Interviewer: A tyrosine on one strand of our target, a VOC family protein from Bdellovibrio, lies against a helix of a 76-residue minibinder.

The target is: MDFIGHISFSVSDFQKSLAFYDAVLGELGHQRMYTAASGAGWGRSVGREFFEIKKRVEKASAPSEGFHLAFHANKKEEVHRFYEQALKHGGRDNGAPGPRPDYGTDYYAAFVIDPDGYELEVKLFV

The starting binder is: SEEEEHKELIEILRKNFEFLESVLENEKVSDEMKERVRKIIEKVKDLNFEELTYDELPEVYNDQMYVIFDVRDLYF

Backbone model:
Amino acid sequence: MDFIGHISFSVSDFQKSLAFYDAVLGELGHQRMYTAASGAGWGRSVGREFFEIKKRVEKASAPSEGFHLAFHANKKEEVHRFYEQALKHGGRDNGAPGPRPDYGTDYYAAFVIDPDGYELEVKLFV
Amino acid sequence: SEEEEHKELIEILRKNFEFLESVLENEKVSDEMKERVRKIIEKVKDLNFEELTYDELPEVYNDQMYVIFDVRDLYF
Repeated sequence: MDFIGHISFSVSDFQKSLAFYDAVLGELGHQRMYTAASGAGWGRSVGREFFEIKKRVEKASAPSEGFHLAFHANKKEEVHRFYEQALKHGGRDNGAPGPRPDYGTDYYAAFVIDPDGYELEVKLFV
Repeated sequence: SEEEEHKELIEILRKNFEFLESVLENEKVSDEMKERVRKIIEKVKDLNFEELTYDELPEVYNDQMYVIFDVRDLYF
């Protein structure tokens, strides 16, 4: 049971973002549950998608500075694989996997930017 | 459990089908979109959702969502 029903991002290159999110969310145990002509959703089970993308050809852009979405990982290897998959599929580096002592003594995270400029984090407490 | 997920997904398929039928009566929805909706309805209308196996349900769900997403995105 999740307090947030879903989050939806507008994307400009639908096929590129499908591949990106399949790869990065797949490493966290989430799969694409449906694909429509102009959108897709990911989750752990059909009908329970927590993350969606929407195709917006002309005006897809990341939110203003300071927007940030962090995904939970269960182990350090998922943080590394998420990061590696993001870089392979059109994302950009925004902070390599590692401890983040400024955030907490047990905080372990990586940071990437998706193809449209959305700032993403994957993290766990070790 | 797989059994509970099966029952829940059947209910989702039934609700999705009801929604698709309601779209055909919605005057705000374009004729072009209604034709897309009709094609999906025709594809799934002869299925007895309750008799589908667990492994058959995801494909039917995706067929419905293929058009439901666009209808919701454009009109709701």

How do they meet?

Designer: The binder's third helix covers that tyrosine, Tyr34, and runs from target Val46 to Lys54 and Arg56. Its first helix meets the target loop carrying Val46, Gly47 and Arg48. These structures are modelled, so every binding effect is a prediction, not a measurement.

Interviewer: Is Pro58→Ala/Asn62→Gln an upgrade over the starting binder?

Designer: Yes, a large predicted upgrade, and it becomes the working design. In the third helix, Ala58 keeps proline's contact with target Val46, and Gln62 keeps the hydrogen bond to target Thr35's backbone but loses the packing against Tyr34. Binder Tyr54 now engages target Val46, while binder Asp70 releases target Ser38. Removing proline may steady the helix, though neither change is tested alone.

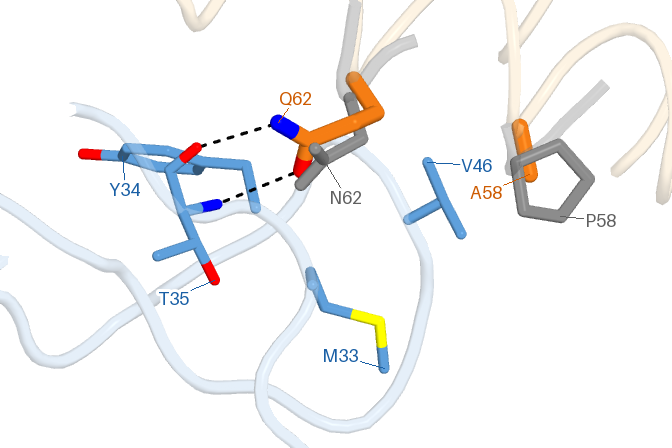
Asn62→Gln/Pro58→Ala near target Tyr34, Thr35 and Val46, with old side chains gray, new ones orange and target residues blue. In every panel, a dashed line is a polar contact in that particular model; the discussion ignores those that don't recur across predictions.

Interviewer: Does Leu9→Met/Gln62→Asp favour binding or disfavour it?

Designer: The prediction strongly disfavours it, and no reliable binding arrangement emerges. Leu9 rests on target Val46 in the working design, and Gln62 bonds to target Thr35. Aspartate is shorter and lacks glutamine's hydrogen-bond donor, which could explain the loss, but methionine may contribute.

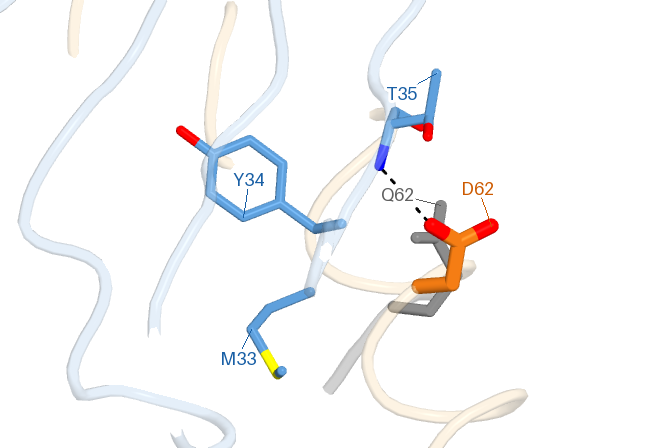
Gln62→Asp beside target Met33, Tyr34 and Thr35.

Interviewer: Can you tell me whether Glu5→Arg/Glu11→Ala/Tyr66→Ala/Asp73→Asn damages the interface?

Designer: It is predicted to benefit binding, and this becomes the working design. Arg5 gains a hydrogen bond to target Val46's backbone, despite the like charge of nearby Arg48. Asn73 trades a salt bridge with target Arg56 for hydrogen bonds to Ser38 and the Lys55 backbone. Ala66 gives up most of tyrosine's packing against target Ala36 and Ala37, perhaps making room for binder Asp70, which bonds to Ser38 again. Binder position 11 stays off the interface. No single change can take the credit.

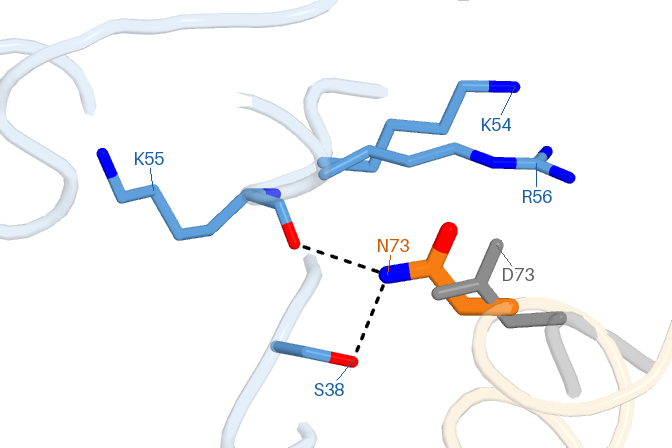
Asp73→Asn among target Ser38, Lys54, Lys55 and Arg56.

Interviewer: Before I put Glu25→Lys/Phe76→Gln on the order sheet, does it hurt binding?

Designer: Yes, predicted binding suffers. Binder position 25 makes no lasting contact, and position 76 only grazes target Arg56 with either side chain. Binder Asn73 loses its hold on target Lys54 and Lys55, so the effect may be indirect.

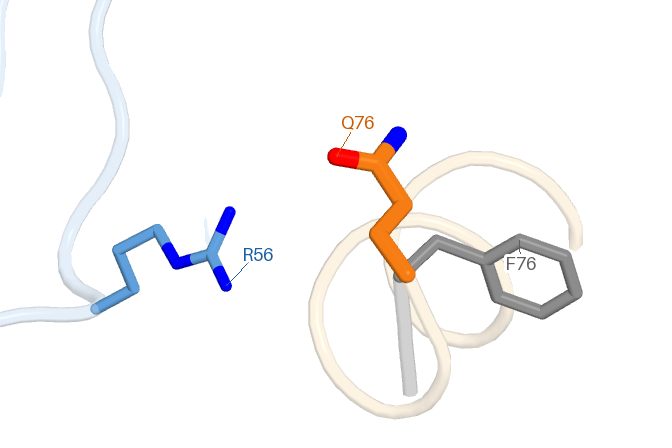
Phe76→Gln next to target Arg56.

Interviewer: Would Glu8→Asp/Tyr61→Phe/Ala66→Leu/Asp70→Gln be a stronger or weaker candidate?

Designer: Much weaker in the prediction, with no dependable placement on the target. The changes put at risk Glu8's salt bridge to target Arg48, Tyr61's hydrogen bond to target Glu49 and Asp70's bonds to target Ser38, while adding bulk at position 66. Any could be responsible.

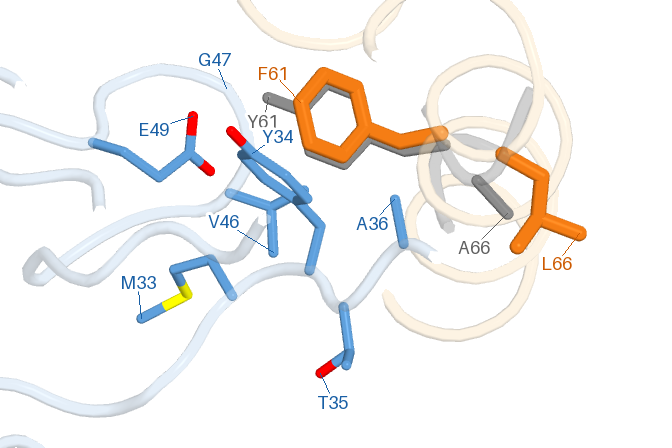
Tyr61→Phe/Ala66→Leu with target Tyr34, Ala36, Val46 and Glu49.

Interviewer: Is Arg5→Lys/Glu8→Arg/Gln62→Glu/Asn73→Asp an upgrade over the working design?

Designer: No, it's a predicted downgrade. Arg8 puts a positive charge beside target Arg48, replacing a salt bridge with likely repulsion. Lys5 loses arginine's contacts, and Glu62 gives up target Tyr34 and Thr35, merely brushing Met33. Asp73 keeps a bond to target Ser38 and pairs with Arg56.

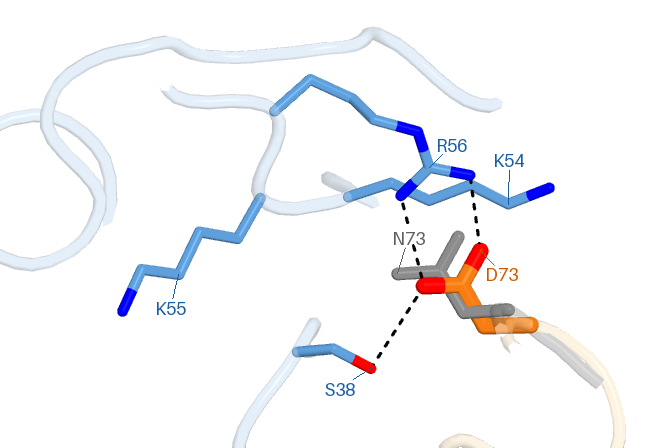
Asn73→Asp facing target Ser38, Lys54, Lys55 and Arg56.

Interviewer: Does Arg5→Glu/Ala66→Ser/Asn73→Asp/Leu74→Lys favour binding or disfavour it?

Designer: Neither, the prediction suggests, so the working design stays. Glu5 lets go of target Val46 and Arg48, while Asp73 exchanges contacts with target Lys54 and Lys55 for a salt bridge to Arg56. Ser66 touches the target only lightly, and Lys74 has no stable contact. Arg5 and Asn73 thus seem replaceable, which points to binder positions 8 and 62 in the previous variant.

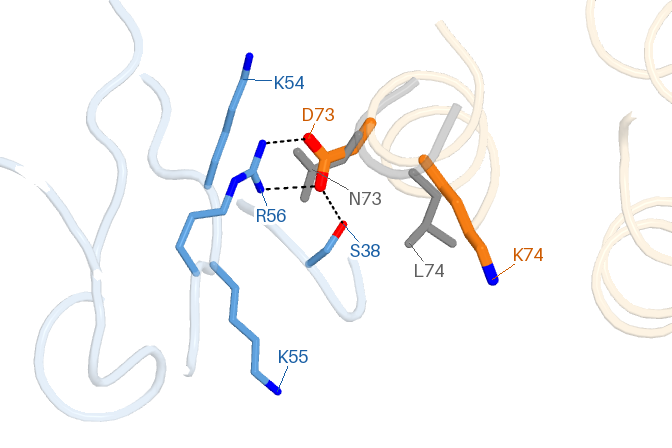
Asn73→Asp/Leu74→Lys with target Ser38, Lys54, Lys55 and Arg56.

Interviewer: Would Val37→Ala/Tyr61→His/Ala66→Ser/Asn73→Asp damage the interface?

Designer: Yes, binding is expected to suffer. His61 still lies against target Tyr34, Val46 and Gly47, but loses tyrosine's packing and hydrogen bond with Glu49. Since Ser66 and Asp73 also appear in the neutral variant, I suspect the shorter histidine. However, the change at position 37, in the binder's second helix and off the interface, could affect the fold.

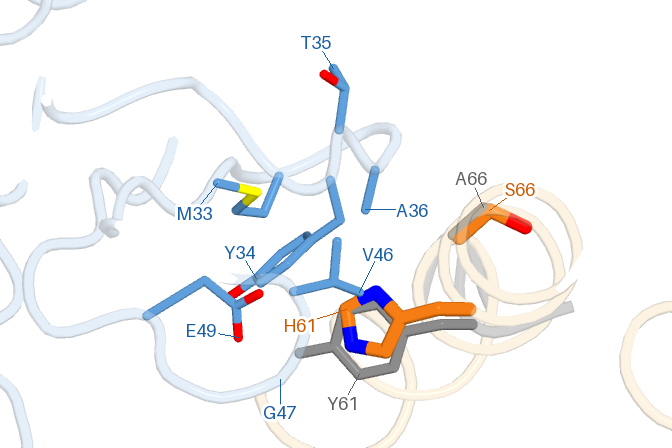
Tyr61→His/Ala66→Ser near target Tyr34, Ala36, Val46 and Glu49.

Interviewer: Before I order Tyr54→Met/Ala58→Val/Met65→Phe/Asp70→Asn, does it hurt binding?

Designer: Yes, predicted binding suffers badly, and the complex is too uncertain to read new contacts from. In the working design, Tyr54 and Ala58 sit against target Val46, Met65 against target Tyr34, and Asp70 bonds to target Ser38. Valine and phenylalanine might crowd those surfaces, and valine suits helices less well than alanine.

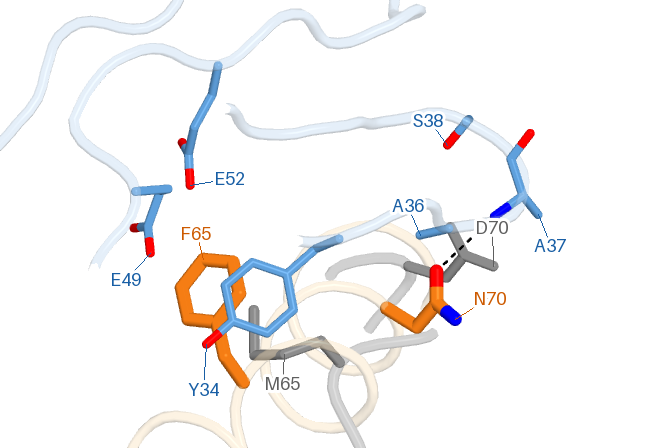
Asp70→Asn/Met65→Phe with target Tyr34, Ala37, Ser38 and Glu52.

Interviewer: Is the Arg5→Glu/Tyr61→His/Ala66→Tyr/Asn73→Asp variant a stronger or weaker candidate?

Designer: Far weaker, as modelled. His61 again misses target Glu49, and Glu5 loses the target loop. Tyr66 regains target Ala36 and Ala37, but binder Phe69 and Asp70 leave target Ser38 for Arg56, and Asp73 pairs with target Lys54 and Arg56. The added salt bridges apparently cannot make up for what is lost.

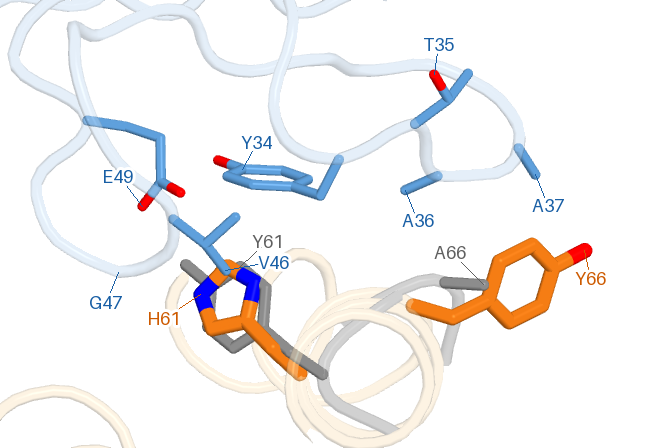
Tyr61→His/Ala66→Tyr beside target Tyr34, Ala36, Ala37 and Glu49.

Interviewer: Is Tyr61→Ile/Asn73→Glu an upgrade?

Designer: No, it's a large predicted downgrade. Ile61 keeps only target Val46, losing Tyr34, Gly47 and Glu49. Binder Leu9 and Ile12 also come away from the target loop, and binder Gln62 shifts toward target Met33. Glu73 forms salt bridges with target Lys54 and Arg56, but I infer that the missing ring matters more.

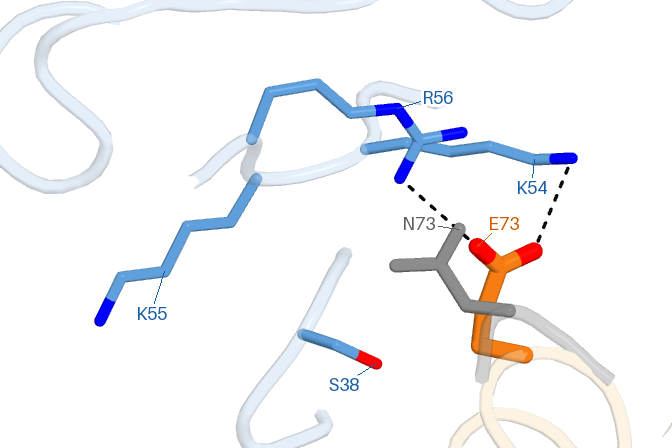
Asn73→Glu among target Ser38, Lys54, Lys55 and Arg56.

Interviewer: Does Gln62→Glu/Phe69→Gln/Asp70→Ser/Phe76→His favour binding or disfavour it?

Designer: It heavily disfavours predicted binding, leaving no convincing bound structure. The working design's Phe69 covers a broad target patch including Tyr34, Ala36 and Gly39, and flexible, polar glutamine is probably a poor substitute. The hydrogen bonds from binder Gln62 and Asp70 are also at stake, so the cause remains open.

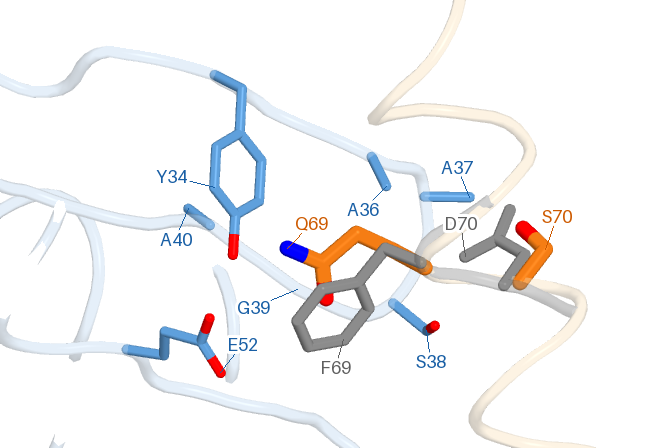
Phe69→Gln/Asp70→Ser laid onto the working design's pose, with target Tyr34, Ala36, Ser38 and Gly39.

Interviewer: Can you tell me whether Arg5→Ser/Tyr61→Val damages the interface?

Designer: It does, severely, in the prediction. Like isoleucine, Val61 reaches only target Val46. Ser5 makes no lasting contact, binder Ile12 leaves target Gly47, and binder Gln62 loses target Tyr34 and Thr35. As the neutral variant also lacks Arg5, the small, branched side chain at 61 is the likelier cause.

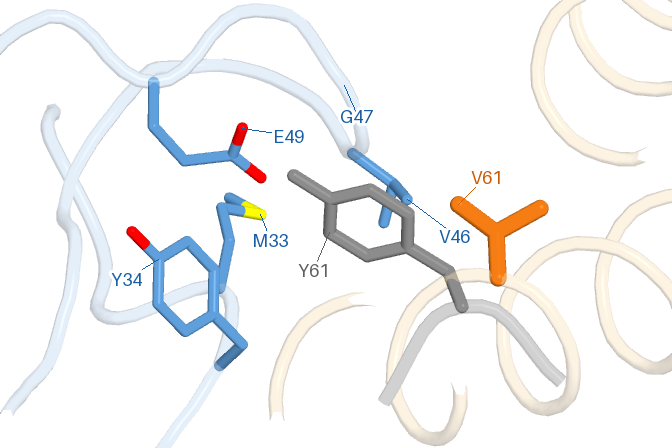
Tyr61→Val facing target Tyr34, Val46, Gly47 and Glu49.

Interviewer: Before Tyr61→Phe/Met65→Asp/Asp70→Asn/Phe76→Tyr goes on the order sheet, does it hurt binding?

Designer: Yes, computed binding falls sharply, and the binder finds no trustworthy position. Phe61 lacks the hydroxyl that bonds to target Glu49, and Asp65 puts a charge where methionine covers target Tyr34. Both are plausible costs, though the changes at 70 and 76 cannot be excluded.

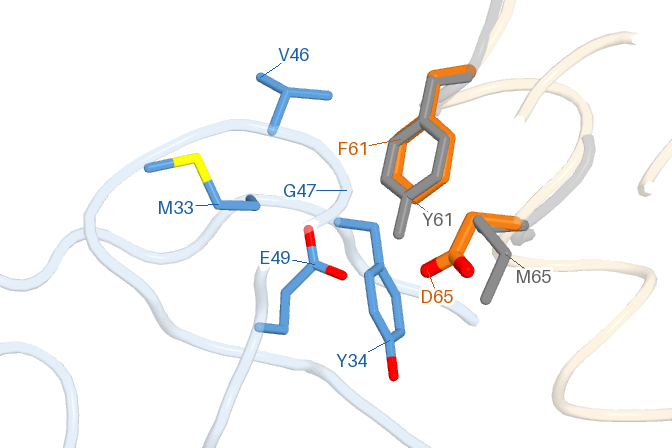
Tyr61→Phe/Met65→Asp laid onto the working design's pose, with target Tyr34, Val46 and Glu49.

Interviewer: Would Glu8→Ile/Phe69→Tyr be a stronger or weaker candidate?

Designer: Weaker, the prediction suggests. Ile8 only skims target Arg48, with no salt bridge. Tyr69 keeps much of phenylalanine's footprint but loses target Glu52 and Lys54, and binder Asn73 loses its bond to target Lys55. The missing charge, the added hydroxyl or both could explain it.

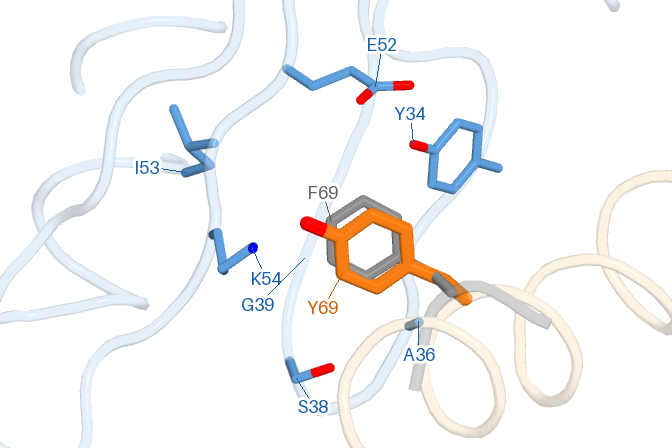
Phe69→Tyr near target Tyr34, Gly39, Glu52 and Lys54.

Interviewer: Is Tyr54→Phe/Gln64→Glu/Ile68→Val/Leu74→Lys an upgrade?

Designer: Yes, it's a predicted upgrade and becomes the working design. Phe54 rests on target Val46 as tyrosine does, so that hydroxyl seems dispensable. The other three positions, also in the third helix, have no stable target contact before or after. The contacts don't explain this gain.

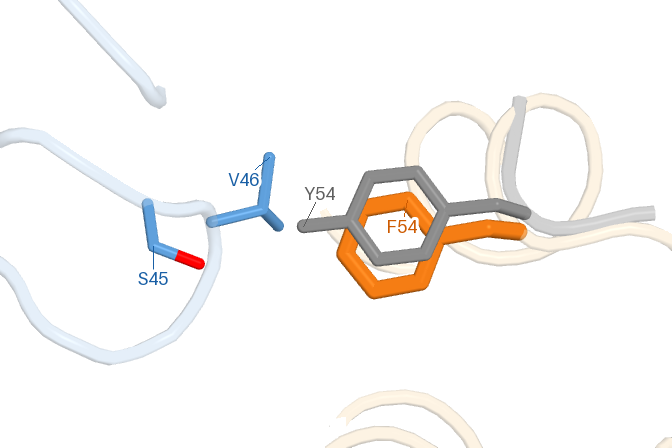
Tyr54→Phe beside target Ser45 and Val46.

Interviewer: Which design is best overall?

Designer: That one, with far better predicted binding than the start. It carries Glu5→Arg/Glu11→Ala/Tyr54→Phe/Pro58→Ala/Asn62→Gln/Gln64→Glu/Tyr66→Ala/Ile68→Val/Asp73→Asn/Leu74→Lys, and its interface is modelled with confidence.

Its sequence is: SEEERHKELIAILRKNFEFLESVLENEKVSDEMKERVRKIIEKVKDLNFEELTFDELAEVYQDEMAVVFDVRNKYF

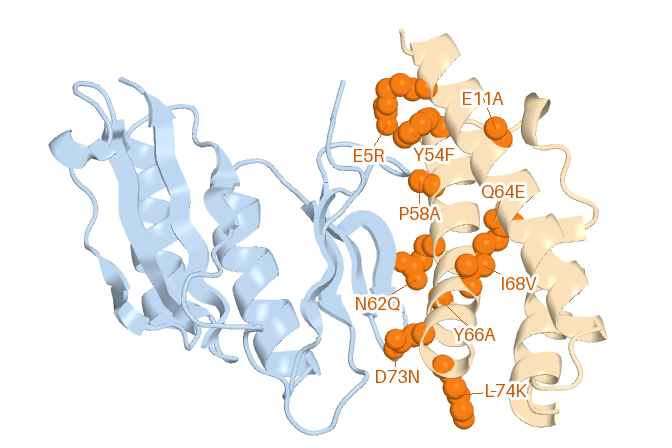
The final complex, with the target pale blue, the binder pale orange and side chains that differ from the start as orange spheres.

Interviewer: So what does this target want from a binder?

Designer: The predictions favour covering target Tyr34 with binder Tyr61, Met65 and Phe69, with Tyr61 also bonding to target Glu49. They favour nonpolar binder residues, Leu9, Ile12, Phe54 and Ala58, against target Val46 and Gly47. Around that core, binder Glu8 pairs with target Arg48, binder Gln62 bonds to target Thr35's backbone, and binder Asp70 and Asn73 bond to target Ser38. A small side chain seems to suit binder position 66.

They disfavour variants that replace Tyr61, Met65, Phe69 or Asp70, remove the acid at binder position 8, or introduce one at 62. Extra salt bridges to target Lys54 and Arg56 appear no substitute for the core. Because the changes come in groups, each of these preferences remains an inference.